The target was FMN reductase from an unclassified Mesorhizobium.

Target sequence: MSVLGISGGVSTPSRTTAMVNALVKAVAFRVPADTGLIEITEAAPSLFAGLSRGALGGSGEAIIQRVEKADLLVVGTPVYRASYTGALKHLFDLVDCRALTGKTVLLAATGGSPGIQIEARSRWAGQVFGVQPKPWGIGATSRSFFRPSQCYKL

Starting minibinder sequence: MTPEEIASAIIAEVFVPGVDESELEEIPLSELPDDVALIIAPDPDEPDLESIAYQLTDGRYYLLTVDRETGEIRVPLLLPR

Co-folded model of the target and the binder:
């Protein structure tokens, strides 16, 4: 099984990255897993080399293919750092939405109040994955998992 | 296990509202591995949050975060060693 962590964290060291790594480690504890990590701050130069997938070059294309080939995505996003939330959205705008259909995504949010975390997760899941997230998480972190059911970009 | 079964298991096991207290030993936050400690590190934007760490007999970490002003207990985390 391939498990890919994707961290939208902007700090060094990053609480969001630490959470994503802990969740990926928890998966690897249960099943034989090939694990990886994309930190959006390190990936951003490759992902913003162009505005379309065809314009990215080899390193950007490779990042997108890693996302498309993963069996399980573990995605963490901070709620207070909108600029790198935008980089996460840019990544998923470049991914073929047919590759996301039926893919399991575990989404965790870090920071903010529980209400703000629920709103951020709901906006992210709806806009990027076309699903209604389940309302979970009271506390410092919140989480849900979902499977995109339909490719719906216009 | 399917990816969905694993995701469901992770949610049930990592984001746990309670653990049997007989399995817990409170430990100082300074004894946490650096990557675990970073998850609950003090945040200047949330100064009223206080964290307590426990270790289970199997070596896993159980992390509680409480808001000292409201008494709200955030969702506990049960993390692998």
């Amino acid at each position: 099984m391939s498990v890919l962590g994707i961290s939208g964290g902007v700090s060094t060291p990053s609480r969001t990255t630490a959470m994503v790594n802990a969740l990926v480690k928890a998966v690897a504890f249960r099943v034989p897993a090939d694990t990886g990590l994309i930190e959006i701050t390190e990936a951003a130069p490759s992902l913003f080399a162009g505005l379309s997938r065809g314009a990215l070059g080899g390193s950007g294309e490779a990042i997108i293919q890693r996302v498309e080939k993963a069996d399980l995505l573990v995605v963490g996003t901070p709620v207070y750092r909108a600029s790198y939330t935008g980089a996460l959205k840019h990544l998923f705008d470049l991914v073929d939405c047919r590759a996301l259909t039926g893919k399991t995504v575990l989404l965790a949010a870090t920071g903010g109040s529980p209400g703000i975390q629920i709103e951020a997760r709901s906006r992210w899941a709806g806009q990027v994955f076309g699903v209604q997230p389940k309302p979970w998480g009271i506390g410092a972190t919140s989480r849900s998992f979902f499977r995109p059911s339909q490719c719906y970009k216009l | 296990m399917t990816p969905e079964e694993i995701a469901s298991a992770i949610i049930a096991e990592v984001f746990v509202p309670g653990v049997d207290e007989s399995e817990l030993e409170e430990i100082p936050l300074s004894e946490l591995p650096d990557d675990v400690a970073l998850i609950i590190a003090p945040d200047p934007d949330e100064p009223d949050l206080e964290s307590i760490a426990y270790q289970l007999t199997d070596g896993r970490y159980y992390l509680l975060t409480v808001d000292r002003e409201t008494g709200e207990i955030r969702v506990p985390l049960l993390l692998p060693r």

All structures and binding outcomes described here were computed, and none was measured.

## Mutant 1: I10V

The edit I10V shortened a residue in the binder's first helix that lay against target A26, V27 and L106. The mutant was a better predicted binder and became the parent. Valine kept the same partners, and binder A7 now reached target L106, so the smaller side chain may have let the helix settle closer.

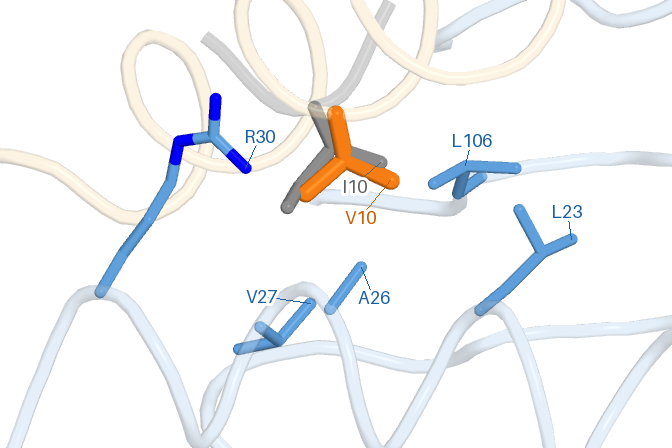
I10V among target L23, A26, V27, R30 and L106, with the old side chain gray, the new one orange and target residues blue. Only one of the repeated predictions is pictured each time, with dashes for its possible hydrogen bonds; the text follows the consensus of the predictions, so the two can differ.

## Mutant 2: I6M

One turn earlier in the helix, I6M replaced an isoleucine that touched target M1, V27 and V31. The result was a predicted loss, and the parent stood. Methionine met the same residues and binder P3 gained target D71, but binder A7 lost target L106. A flexible, unbranched chain perhaps seated the helix less snugly.

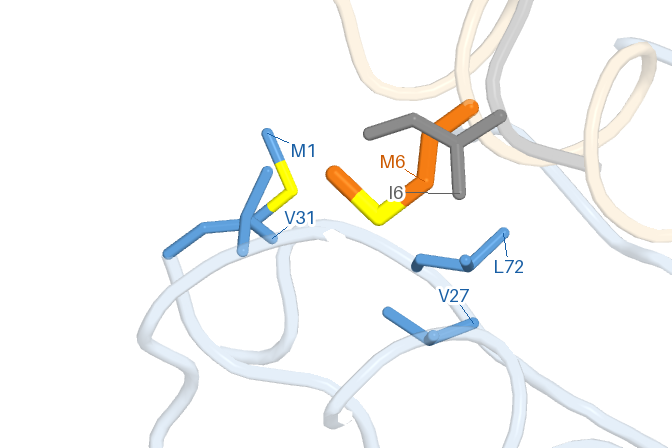
I6M with target M1, V27, V31 and L72.

## Mutant 3: M1I+V10G

M1I+V10G changed the binder's first residue, which grazed the target's own M1, and the valine resting on target A26, V27 and L106. This was a far poorer predicted binder and was dropped. It could not be placed reliably on the target. Glycine removes nonpolar surface and destabilizes helices, making V10G the likelier cause, although neither edit was tested alone.

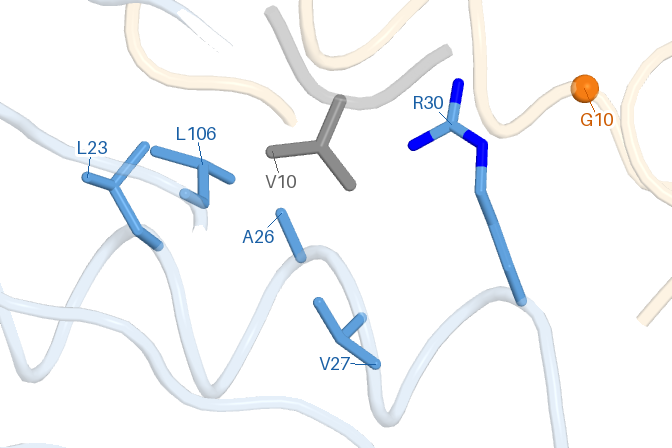
V10G, with the mutant laid onto the parent's pose, near target L23, A26, V27, R30 and L106.

## Mutant 4: E13R

In the first helix, E13R reversed the charge of a glutamate that formed a salt bridge with target R30. A large predicted loss followed, so glutamate stayed. No dependable binding geometry emerged, plausibly because an attractive ion pair had given way to neighboring positive charges.

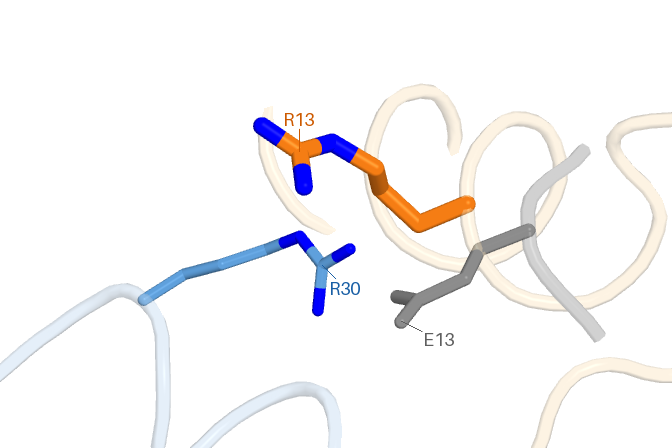
E13R beside target R30.

## Mutant 5: A7L

A7L enlarged a first-helix alanine that contacted target L106 and C151. The mutant was a poorer predicted binder and was not kept. Leucine reached target L72, T104 and L106, but binder V10 lost L106. The extra bulk probably propped the helix away from the surface, making contacts at a neighbor's expense.

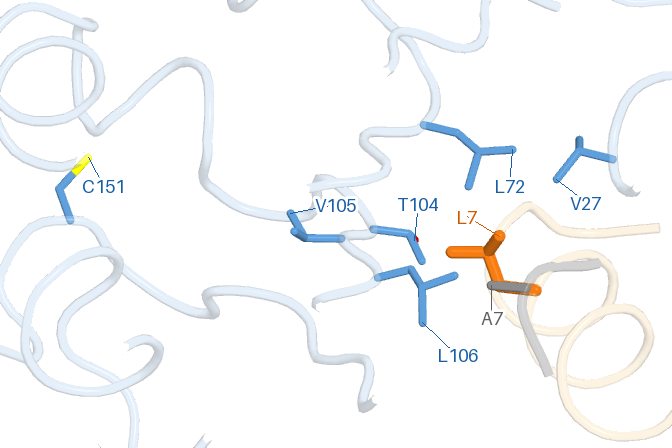
A7L among target V27, L72, T104, L106 and C151.

## Mutant 6: I6S+A9Y

I6S+A9Y altered the first helix where I6 met target M1, V27 and V31 and where A9 met target R30. The predicted loss was large, and both edits were discarded. The binder had no well-defined placement. Serine may have left a nonpolar patch uncovered, or tyrosine may have been too bulky; the pairing left the cause open.

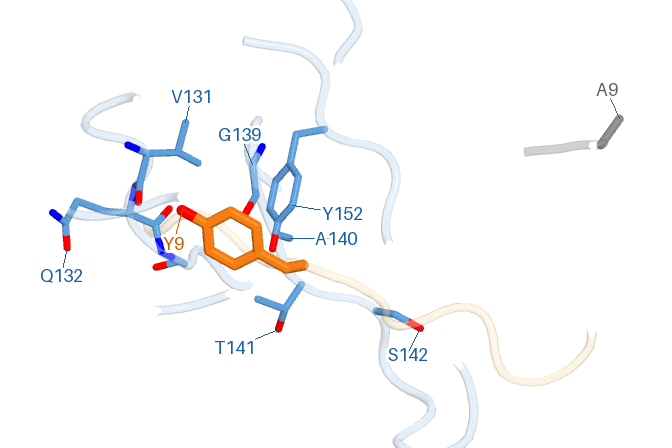
A9Y, with the mutant laid onto the parent's pose, shown with target V131 to P133, G139 to S142 and Y152.

## Mutant 7: A7D

A7D put a carboxylate where the binder's alanine touched target L106 and C151. It gave a far poorer predicted binder, and the parent was retained. The modelled complex was too uncertain to yield contacts. Burying a charge on a nonpolar surface is costly, and together with A7L this suggested a site suited to a small, uncharged residue.

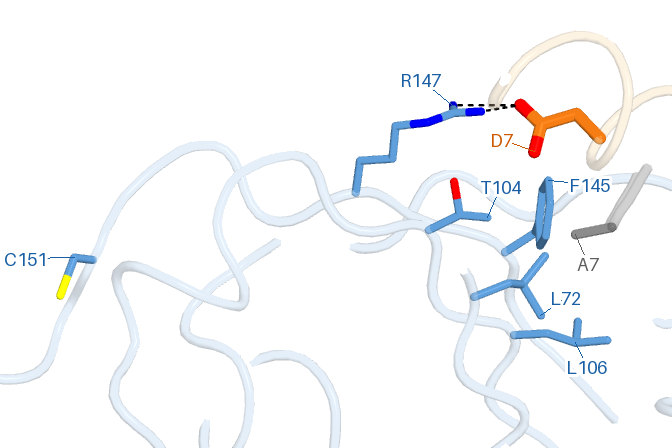
A7D among target L72, T104, L106, F145, R147 and C151.

## Mutant 8: E13H

E13H exchanged the binder glutamate paired with target R30 for a mostly neutral ring. The edit brought a large predicted loss and was set aside. No trustworthy arrangement of the two chains was found. Since histidine carries little charge, losing the acidic side chain seemed damaging even without strong repulsion.

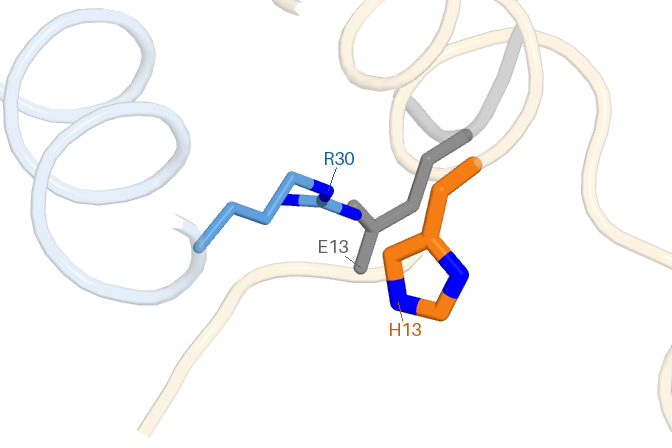
E13H beside target R30.

## Mutant 9: E13K

E13K placed lysine at the same binder position, again removing the partner of target R30. This too was a far poorer predicted binder, and E13 remained. Its position on the target was unresolved. Arginine, histidine and lysine all lack the carboxylate, the simplest explanation for their shared outcome.

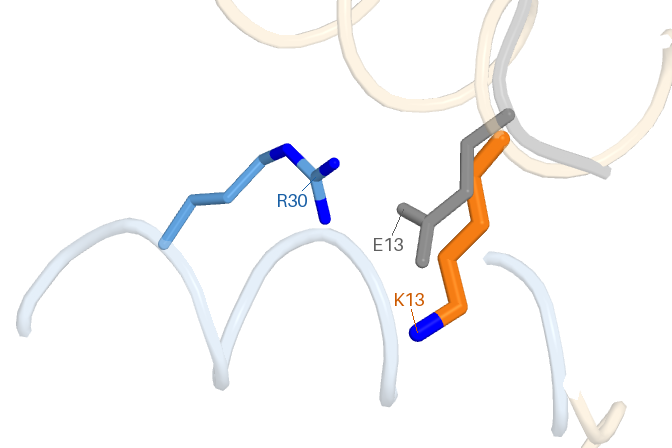
E13K beside target R30.

## Mutant 10: L77F+P80K

Near the binder's C terminus, L77F+P80K changed a fifth-strand leucine touching target M19 and a loop proline touching target A26. The pair produced a predicted loss and was not carried forward. Phenylalanine met target A22 instead, and lysine found no lasting partner. Binder D43 gained a salt bridge to target R81, but binder A7 and I39 lost target L106 and M19, respectively. Uncovering M19 and A26 may have outweighed the new ion pair.

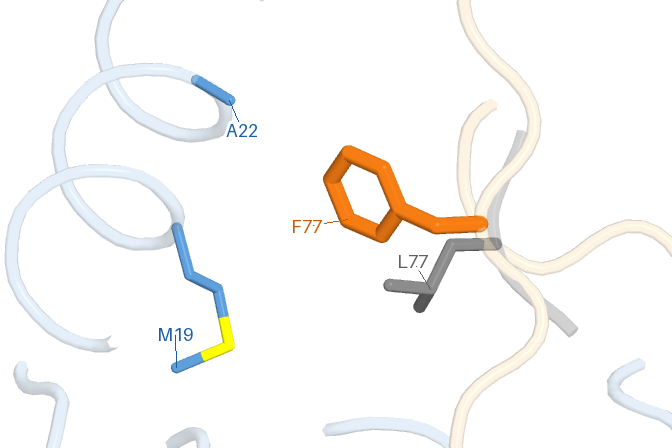
L77F with target M19 and A22.

## Mutant 11: V16R+V75E

V16R+V75E put charges on two binder loop positions: V16 had no stable target contact, and V75 only brushed target F146. The mutant was a better predicted binder and became the parent. Arginine skimmed target G137 and I138, while glutamate lay against I138 and hydrogen-bonded to target S142. Binder A7, L38 and P80 lost target L106, A18 and A26, respectively. The new polar contact may have compensated, but neither edit could be credited alone.

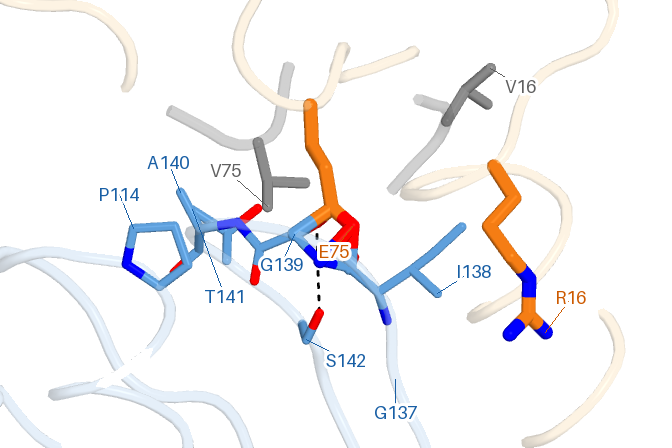
V16R+V75E with target P114 and G137 to S142.

## Mutant 12: A9D+V14W

In the first helix, A9D+V14W replaced an alanine next to target R30 and a valine resting on target L23. A large predicted loss left the parent in place. Aspartate formed a salt bridge with R30, and tryptophan spread over target M19, A22 and L23. Among other shifts, however, binder V10 lost target L106 and binder F15 lost L23. The large ring probably disturbed its neighbors' fit, though its effect was not isolated.

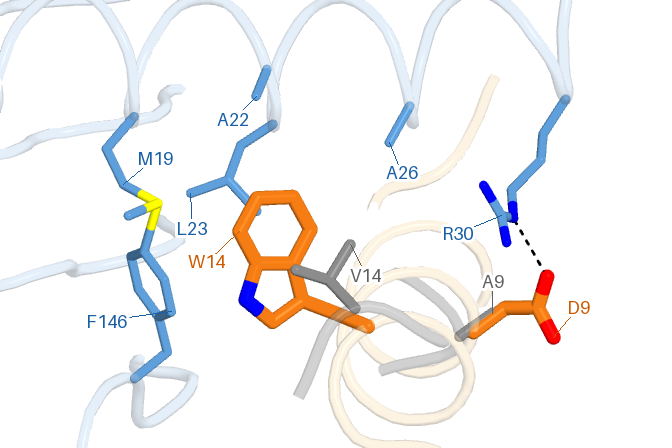
A9D+V14W with target M19, A22, L23, A26, R30 and F146.

## Mutant 13: V36Y

V36Y enlarged a residue in the binder's second helix that had made no consistent contact with the target. The outcome was a predicted gain, and this mutant became the parent. Tyrosine reached target A22, binder D35 and L38 gained target A18, and binder E4 made a backbone hydrogen bond with target T104. The ring apparently filled a gap that valine could not span, helping to seat the helix.

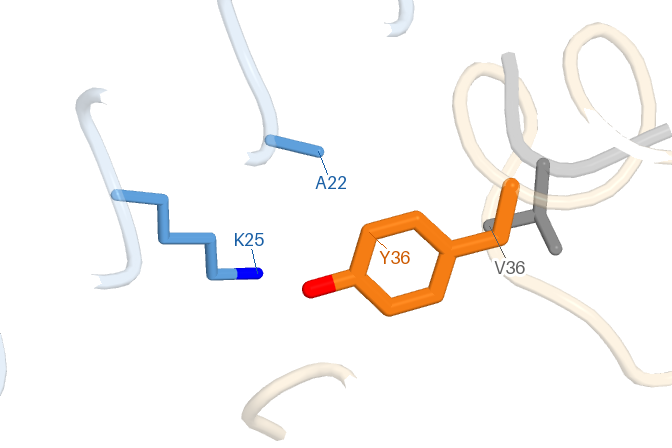
V36Y with target A22 and K25.

## Mutant 14: V14D+R81Q

V14D+R81Q changed the binder valine on target L23 and the terminal arginine, which had a backbone hydrogen bond with target K25. The mutant was a far poorer predicted binder and was dropped. Neither new residue held a target contact. Some contacts appeared elsewhere, but binder F15 lost L23 and binder A9 lost target R30. A charge facing leucine was a likely cause, with a possible contribution from the terminal edit.

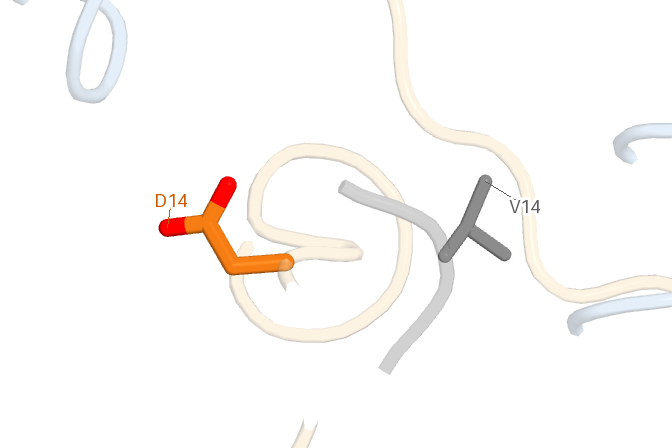
V14D, with the parent laid onto the mutant's pose and no target residue near enough to be drawn.

## Mutant 15: V14L

V14L added a single carbon to the binder side chain facing target L23. The predicted loss was large, and valine was kept. Leucine still touched L23, and binder A41 and D43 gained polar contacts with target R15, but binder F15 lost L23 and binder L79 lost target A22. Every mutant at position 14 had separated F15 from L23, suggesting that valine's compact shape let both residues share it.

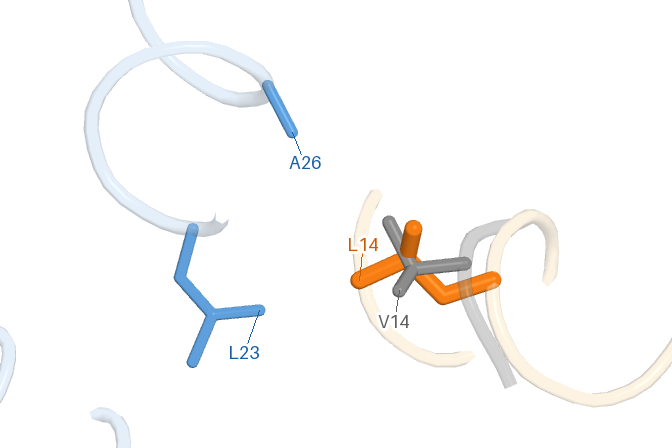
V14L with target L23 and A26.

## Mutant 16: I39T+R81N

I39T+R81N altered a second-helix isoleucine covering target A18 and M19, along with the binder arginine linked by a backbone hydrogen bond to target K25. The result was a far poorer predicted binder, and neither edit was kept. Threonine retained both partners and added a backbone hydrogen bond with target R15, whereas asparagine only grazed target K25 and F29. Binder D35 lost A18 and binder P80 lost K25. Reduced nonpolar cover or a looser terminus may have outweighed new hydrogen bonds, including those to target G112.

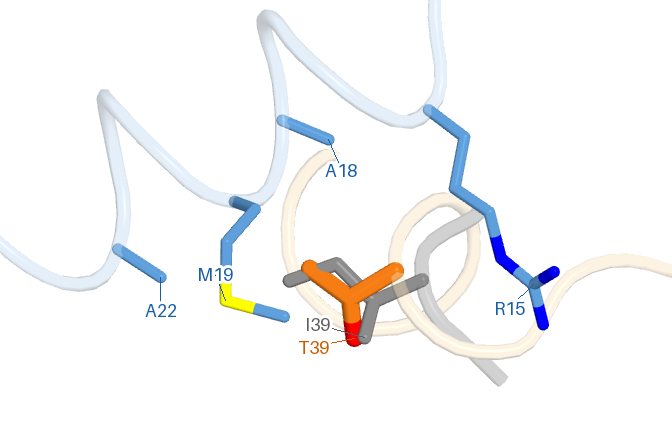
I39T with target R15, A18, M19 and A22.

## Mutant 17: E4V+A9E

E4V+A9E moved a negative charge along the first helix. Binder E4 had touched target F145, with a salt bridge to target R147 and a backbone hydrogen bond to target T104, while binder A9 touched target R30. Predicted binding was essentially unchanged, and the parent stood. Valine lay against T104, F145 and R147, the new glutamate paired with R30, and binder E75 paired with target R143. The lost and gained interactions may have balanced.

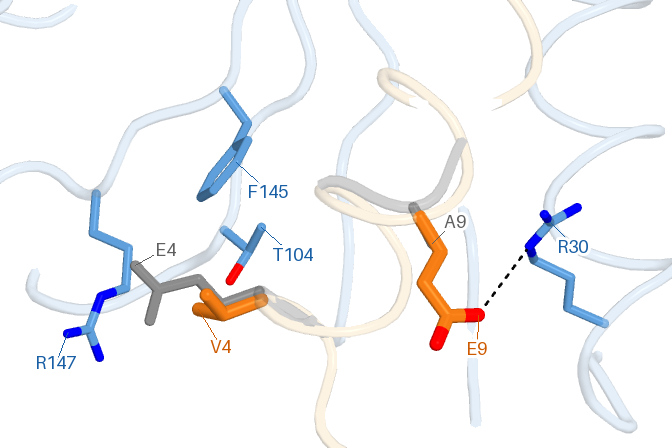
E4V+A9E with target R30, T104, F145 and R147.

## Mutant 18: D35H+R74N

D35H+R74N replaced a second-helix aspartate touching target A18 and a fourth-strand arginine with no persistent target contact in the parent. A large predicted loss ruled the pair out. Histidine scarcely reached A18, while asparagine met target P114 and hydrogen-bonded to the backbone of target G112. Among other shifts, binder E4 lost its bond to target T104 and binder P80 lost target A26. These changes did not explain the size of the loss.

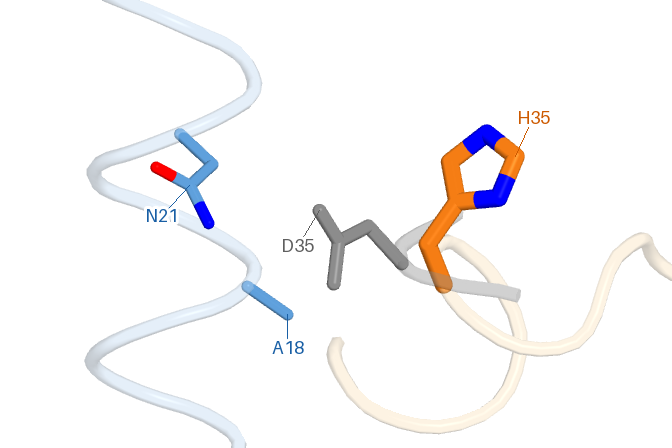
D35H with target A18 and N21.

## Mutant 19: I11A

I11A trimmed a first-helix isoleucine that contacted target L106, R143, S144 and F145. The mutant was a comparable predicted binder and did not replace the parent. Alanine kept only a glancing contact with L106, while binder F15 gained target M19. That adjustment may have compensated, or the isoleucine contributed less than its reach implied.

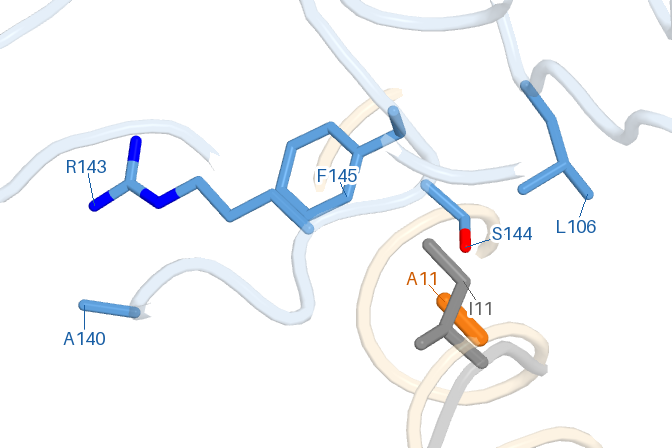
I11A with target L106, A140, R143, S144 and F145.

## The design and its target

The best design overall was mutant 13, which carried I10V+V16R+V36Y+V75E. It was a far better predicted binder than the starting design, with a confidently modelled interface.

Final sequence: MTPEEIASAVIAEVFRPGVDESELEEIPLSELPDDYALIIAPDPDEPDLESIAYQLTDGRYYLLTVDRETGEIREPLLLPR

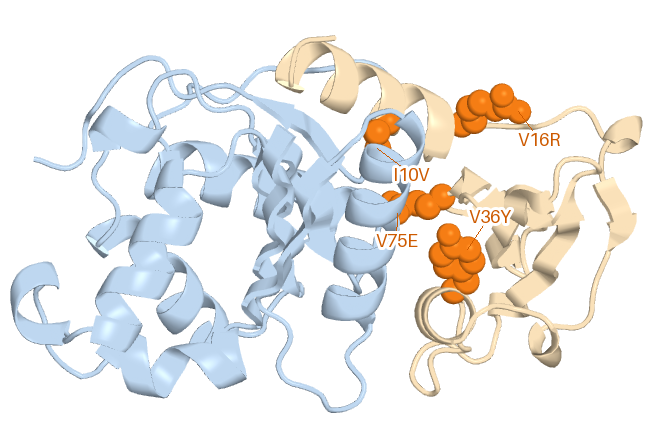
The whole final complex, with the target pale blue, the binder pale orange and side chains that differ from the start as orange spheres.

The predictions favored closely sized nonpolar residues along the binder's first helix: isoleucine at 6 against target M1, V27 and V31, alanine at 7, valine at 10 against target A26, V27 and L106, and valine at 14 sharing target L23 with binder F15. They also favored glutamate at 13, near target R30, although that salt bridge was not among the final contacts. Position 11 tolerated alanine, and positions 4 and 9 tolerated a joint relocation of charge.

Elsewhere, they favored tyrosine at binder position 36 over target A22, and R16 together with E75, the latter beside target S142. Evidence from paired edits supported keeping binder D35, I39, L77, P80 and R81 along the target helix from A18 to F29. The changes to avoid were extra bulk at 7 or 14, charge or lost side chains on the nonpolar face formed by 6, 7, 10 and 14, and histidine or a positive charge at 13. Added contacts generally brought no predicted gain when they displaced binder V10 or F15 from the target.